# Refining a minibinder against a NifB/NifX family protein

The target is a NifB/NifX family molybdenum-iron cluster-binding protein from Methanomassiliicoccales, possibly a single domain of it.

Target sequence: MKICVSSTGETLESEVDDEFGMCEYFIVIDPNTMEYKALLNEASHSPTGTGAMAAQFVANLGVDVVLTGFVGPHAKRILKEAGIKIVEGVEGSVRSAIERYVKIIKQTSNS

Starting minibinder, 79 residues: SLSRKERIKLFIENVKKRFEEGSGLKENAKKVYEEKKASGDEDSLEIVKMLEKMFDSGEFEDGPEAAAFRFDQLLEKLN

Predicted structure:
């Protein structure tokens, strides 16, 4: 499983970015190993179309879920069409968001 | 007697539990929304605000894990 988090920085101690398309980095992590990559969001430096460009970039990474603050409707459509789950309203550090999501999917599978 | 904070926390825990048990969370949240909106007290209006944001963001439509995440995050804030 691969989790993608919109991030203000390159580490798990960075804050979750409240805008999916304008975030500085995407953190892509395997929560079973905690191995991760910080990928620069090149769409954040584009003058237009940032949400849709960011969504297509993330969709091409083959992630299962995006944790973020807000996703615009065009980006959301692209991610959903790629079969990617979305969690909005995420706050705090990237690490805490990942840990909460893993806890939640374990609880849901064991009910 | 329970404090206002504890009552809100217990309410949120009950909704989360129903979601985890696979009950109709969206329909239950809609019923709670209508009840709390009609009540009009301060605690009820705060709950209405949270539910409106979740309906508007589509979190109930993004699957059970998204809704559970949001409720769990809210419960932590109430500590």
């Amino acid at each position: 499983m691969k989790i993608c988090v919109s991030s203000t920085g390159e580490t798990l101690e960075s804050e979750v970015d409240d805008e999916f398309g304008m975030c500085e980095y995407f953190i892509v992590i395997d929560p079973n190993t905690m191995e991760y990559k910080a990928l620069l969001n090149e769409a954040s430096h584009s003058p237009t179309g940032t949400g849709a460009m960011a969504a297509q970039f993330v969709a091409n990474l083959g992630v299962d879920v995006v944790l973020t603050g807000f996703v615009g409707p065009h980006a959301k459509r692209i991610l959903k069409e790629a079969g990617i789950k979305i969690v909005e309203g995420v706050e705090g550090s990237v690490r805490s968001a990942i840990e909460r999501y893993v806890k939640i999917i374990k609880q849901t599978s064991n009910s | 007697s329970l404090s206002r904070k504890e009552r809100i926390k217990l309410f949120i825990e009950n909704v989360k539990k129903r979601f985890e048990e696979g009950s109709g969370l969206k329909e239950n949240a809609k019923k709670v929304y209508e009840e709390k909106k009609a009540s009009g007290d301060e605690d009820s209006l705060e709950i209405v605000k949270m539910l409106e944001k979740m309906f508007d963001s589509g979190e109930f439509e993004d699957g059970p894990e998204a809704a559970a995440f949001r409720f769990d995050q809210l419960l932590e804030k109430l500590n």

The structures here are computed, and every reported effect comes from a prediction of the interface rather than a measurement.

The starting design lays its fourth helix against the target. Binder F69 nestles among target V87, V90, A97, R100 and Y101, while binder Q73 hydrogen-bonds to the backbone of target G89 and E91. Around them, binder D72, E76 and K77 form salt bridges, and the preceding loop lies near target K80 and E88.

Each candidate carries mutations in the binder and is compared with the reference, the best design so far.

## 1. A68L

A68, in helix 4, rests against target I104. With A68L, predicted affinity is far higher than that of the starting design, and this candidate becomes the reference.

L68 keeps the contact, and binder E65 and F69 now reach target I104 too, so better burial of this hydrophobic residue is a likely reason. Binder D62 also loses both its salt bridge to target K80 and its proximity to the like-charged target E88.

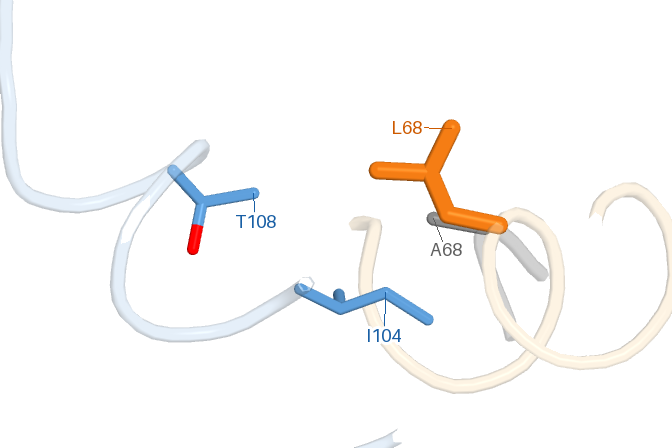
A68L beside target I104 and T108, with the old side chain gray, the new one orange and target residues blue. In every panel, a dashed line is a polar contact in that particular model; a bond that most other predictions lack is treated as absent in the text.

## 2. E65D, F69S and D72N

E65 pairs with target K85 and touches target I104, F69 fills the hydrophobic patch, and D72 leans on target R100. For these mutations together, binding is expected to fall sharply.

No reliable pose emerges. Losing the aromatic ring is a plausible cause, although the three effects cannot be separated here.

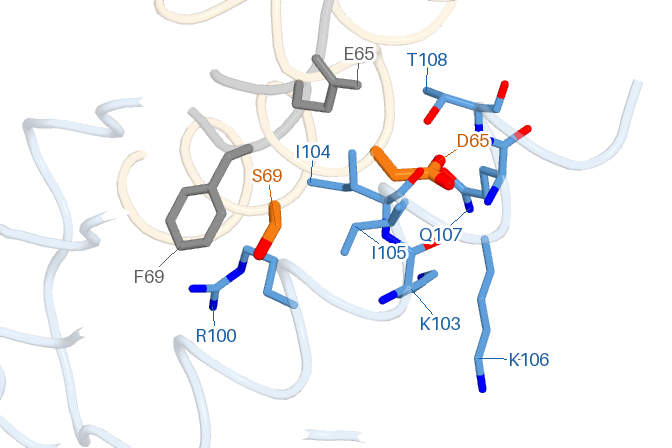
F69S and E65D laid onto the reference pose, near target R100, I104 and T108.

## 3. D62Q

Loop residue D62 touches target K85. In this binder, D62Q is predicted to hinder binding.

Q62 keeps that contact and adds a hydrogen bond to the backbone of target I86. The added contact does not explain the decline.

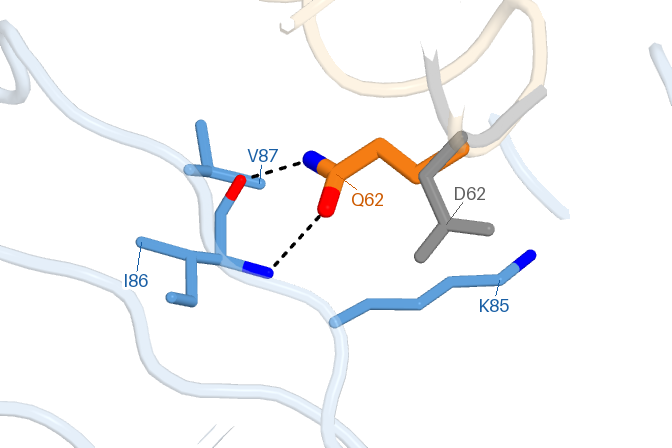
D62Q beside target K85, I86 and V87.

## 4. E65I, D72G and Q73M

E65 pairs with target K85, D72 touches target R100, and Q73 hydrogen-bonds to target G89, E91 and R100. In the modelled complex, the combination strongly reduces affinity.

The binder cannot be placed with confidence. Removing polar anchors while putting flexible glycine into a helix may be responsible.

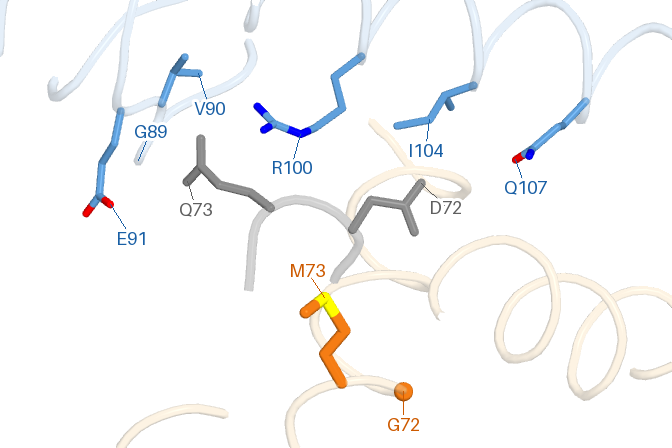
Q73M and D72G laid onto the reference pose, near target G89, E91 and R100.

## 5. P64L

P64, early in helix 4, touches target T108 and is changed to leucine. The predicted outcome is a steep decline in binding.

L64 still touches that threonine, but binder F69 loses target I104, and new polar contacts elsewhere apparently do not compensate. Proline may help shape the start of the helix.

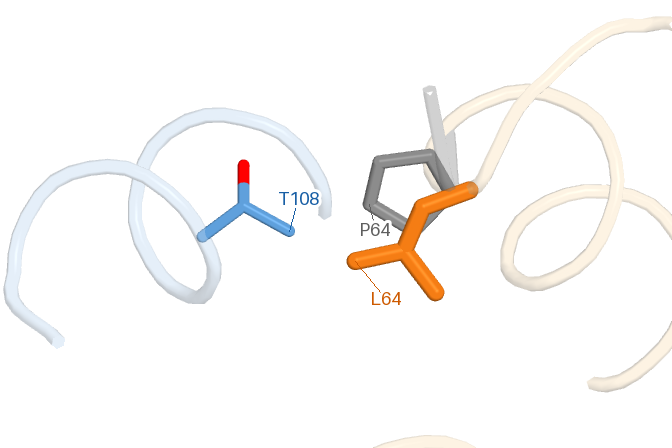
P64L beside target T108.

## 6. D43E and F69I

D43, in helix 3, has no lasting target contact, whereas F69 sits at the heart of the interface. With both mutations included, the binder is expected to fall far short of the reference.

E43 makes no steady contact either. I69 loses target V87, V90 and A97, making it the likelier cause.

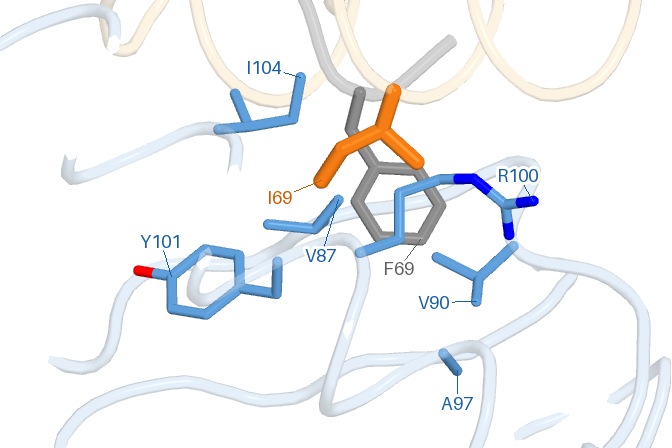
F69I among target V87, V90, A97, R100, Y101 and I104.

## 7. F69I

This candidate changes only F69, which spans the patch from target V87 to I104. Its computed affinity is far lower than the reference's.

The same contacts disappear, and salt bridges from binder D72 to target R100 and K103 do not rescue it. F69I alone therefore suffices for a large loss. Isoleucine is hydrophobic but probably lacks the ring's reach.

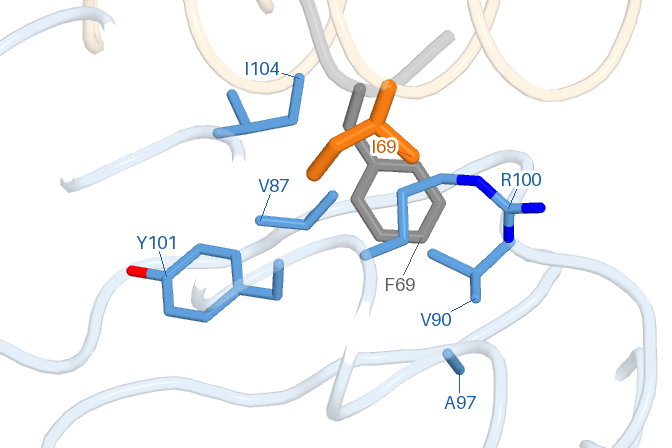
F69I alone, with target V87, V90, A97, R100, Y101 and I104.

## 8. E65D

E65 forms a salt bridge with target K85 and lies against target I104. For E65D, binding is expected to fall.

D65 retains both contacts and adds a hydrogen bond to target T108, so the contacts offer no clear explanation.

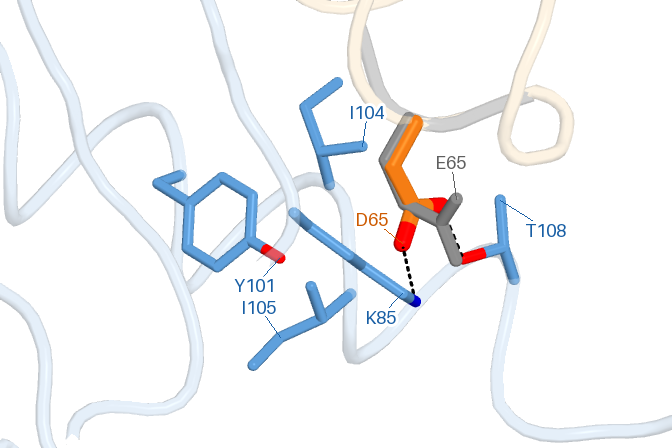
E65D near target K85, I104 and T108.

## 9. E59N

Loop residue E59 has no consistent target contact in the reference. E59N is predicted to help binding, and it joins A68L in the new reference.

N59 only grazes target E88, while binder S57 now meets that residue, binder A66 touches target V87, and binder D72 pairs with target R100. Removing a negative charge near a glutamate probably eases repulsion.

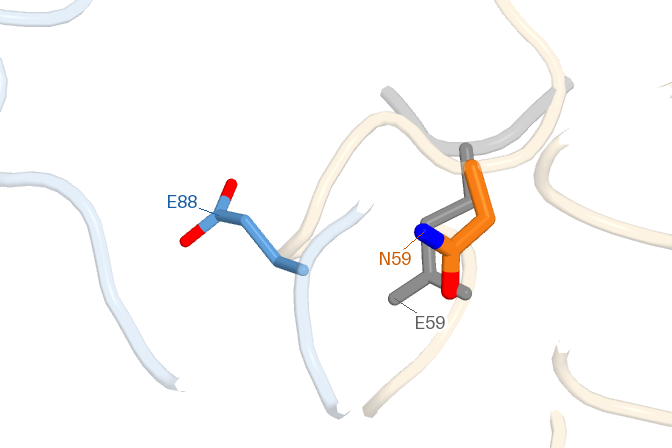
E59N beside target E88.

## 10. D62Q

D62 now just brushes target K80 and K85. In this complex, D62Q is computed to reduce affinity.

Q62 again hydrogen-bonds to the backbone of target I86. Perhaps that does not repay the lost attraction to the nearby lysines.

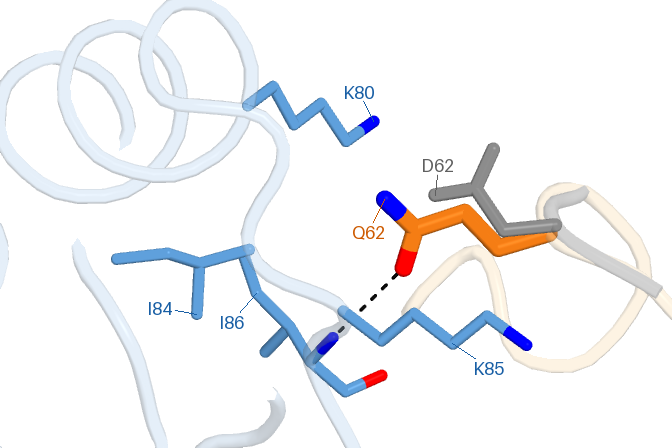
D62Q near target K80, K85 and I86.

## 11. E76V

E76, in helix 4, forms a salt bridge with target R100 and is replaced by valine. The result is a large decline in predicted binding.

V76 scarcely reaches the arginine. The lost charge pair is the likely reason, and valine is also a poor helix former.

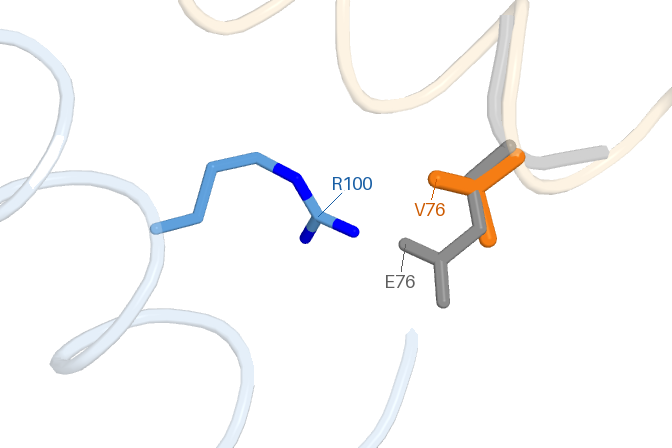
E76V beside target R100.

## 12. D56Q, D62Q and E65D

D56, in helix 3, has no stable target contact, D62 brushes target K80 and K85, and E65 contacts target K85 and I104. With all three mutations, the binder is expected to outbind the reference, and all are carried forward.

Q56 still lacks a steady contact. Q62 hydrogen-bonds to the backbone and side chain of target E88, and D65 trades its old contacts for a hydrogen bond to target T108. Binder N59 and R70 gain bonds to the backbone of target E88 and G89, respectively.

D62Q and E65D each fare worse alone in earlier backgrounds, so context matters. A less acidic binder may settle closer to target E88, but no single mutation can take the credit.

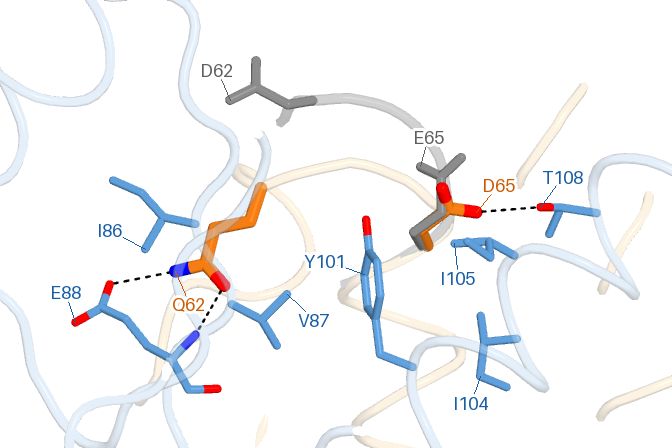
E65D and D62Q with target I86, E88, I104 and T108.

## 13. K16M and A67V

K16, in helix 1, skims target Q107, and A67, in helix 4, makes no regular target contact. Predicted affinity is higher with this pair, which enters the reference.

Neither new residue touches the target consistently, so contacts do not explain the gain. Better packing within the binder is one possibility.

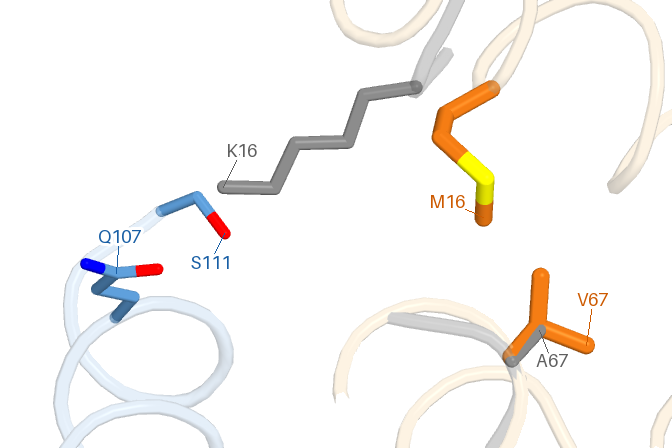
K16M and A67V with target Q107 and S111.

## 14. E20L and P64L

Neither E20, in helix 1, nor P64 holds a target contact in this reference. For the two leucines, binding is expected to drop steeply.

L20 gains no steady contact, L64 grazes target T108, and binder R70 loses its bond to the backbone of target G89. Candidate 5 suggests that losing the proline is the main problem.

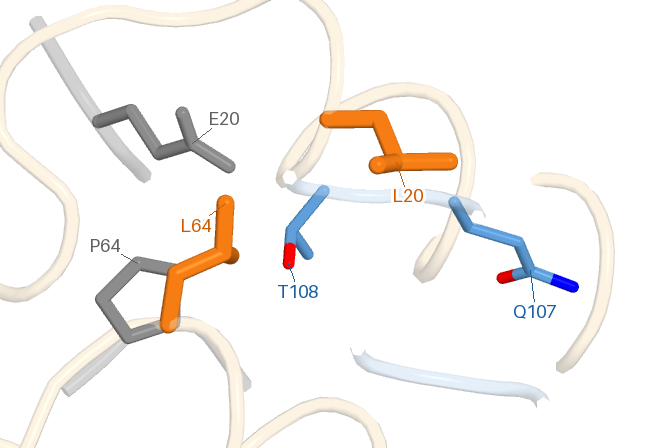
P64L and E20L with target Q107 and T108.

## 15. D65T

D65 hydrogen-bonds to target T108. D65T is predicted to be roughly neutral for binding, so the reference keeps aspartate.

T65 lies against target Y101 instead, and binder D72 gains contact with target I104. The new packing may offset the lost bond.

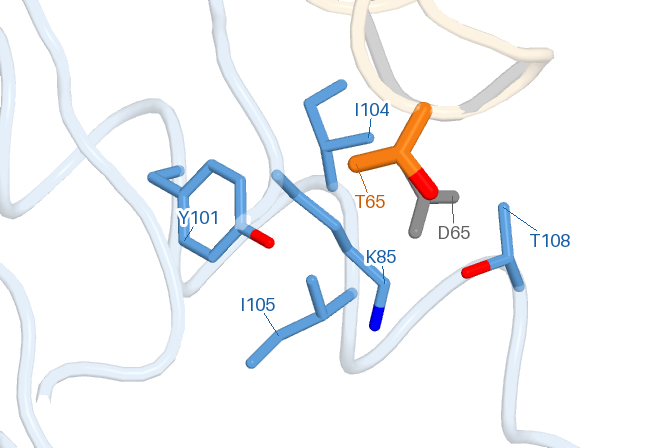
D65T near target Y101, I104 and T108.

## 16. N59E, D65E and E76L

N59 bonds to the backbone of target E88, D65 bonds to target T108, and E76 pairs with target R100. Together, these mutations greatly reduce modelled affinity.

There is no dependable pose to inspect. Restoring a charge near target E88 and removing a partner of target R100 may both contribute, in line with candidates 9 and 11.

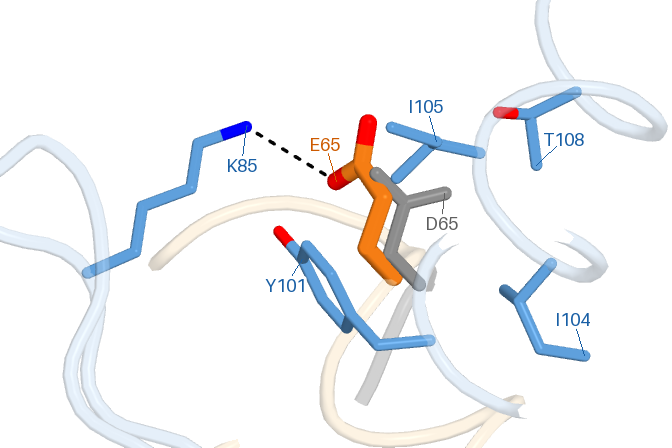
D65E near target K85, Y101 and T108.

## 17. D72L and K77H

D72 forms salt bridges with target R100 and K103, and K77 forms one with target E91. When they become leucine and histidine, the predicted outcome is a severe decline in binding.

L72 touches target I104 and H77 touches target E91, but those salt bridges are gone. Packing seems a poor substitute for charge pairing here, though each mutation's share is unknown.

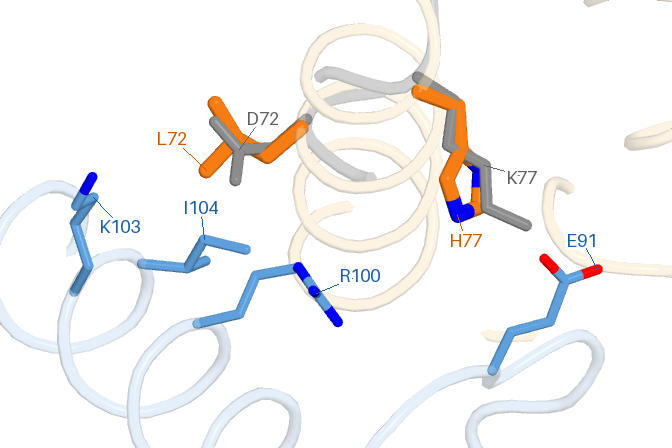
D72L and K77H with target E91, R100, K103 and I104.

## 18. P64L

P64 has no persistent target contact in the reference. With P64L alone, the binder is expected to underperform the reference by a wide margin.

L64 meets target T108 and binder D65 pairs with target K85, but binder R70 again loses its bond to target G89. Proline probably matters through backbone geometry more than through direct contact.

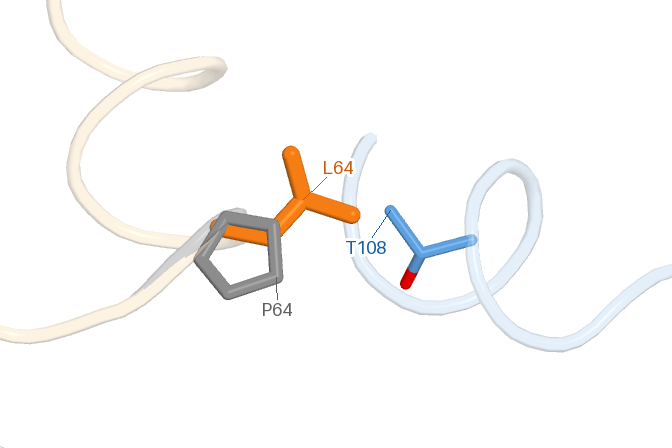
P64L next to target T108.

## What the target wants from a binder

The best design is candidate 13, carrying K16M, D56Q, E59N, D62Q, E65D, A67V and A68L. Its predicted binding is far better than the starting design's, and its interface is modelled with confidence.

Final sequence: SLSRKERIKLFIENVMKRFEEGSGLKENAKKVYEEKKASGDEDSLEIVKMLEKMFQSGNFEQGPDAVLFRFDQLLEKLN

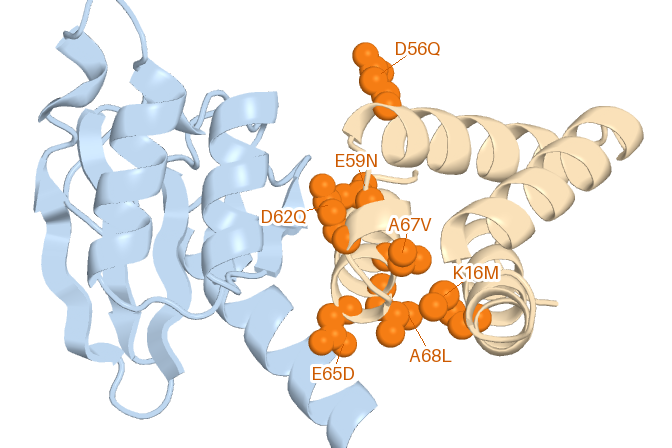
The final complex, with the target pale blue, the binder pale orange and side chains that differ from the start as orange spheres.

The predictions favor a helix with a hydrophobic center: aromatic F69 reaching target V87, V90 and A97, and L68 covering target I104. Around it they favor complementary charges, with binder D72 and E76 facing target R100 and binder K77 facing target E91. Binder Q73 supplies hydrogen bonds to the target backbone, although it is never tested alone.

Near target E88, the predictions favor neutral amides at binder positions 59 and 62, the latter only in combination with D56Q and E65D. In that setting, position 65 accepts aspartate or threonine. Binder M16 and V67 are favored as a pair, without steady target contact.

The changes to avoid, by these predictions, are shrinking F69, replacing P64 with leucine, and trading the binder's salt bridges for hydrophobic contacts.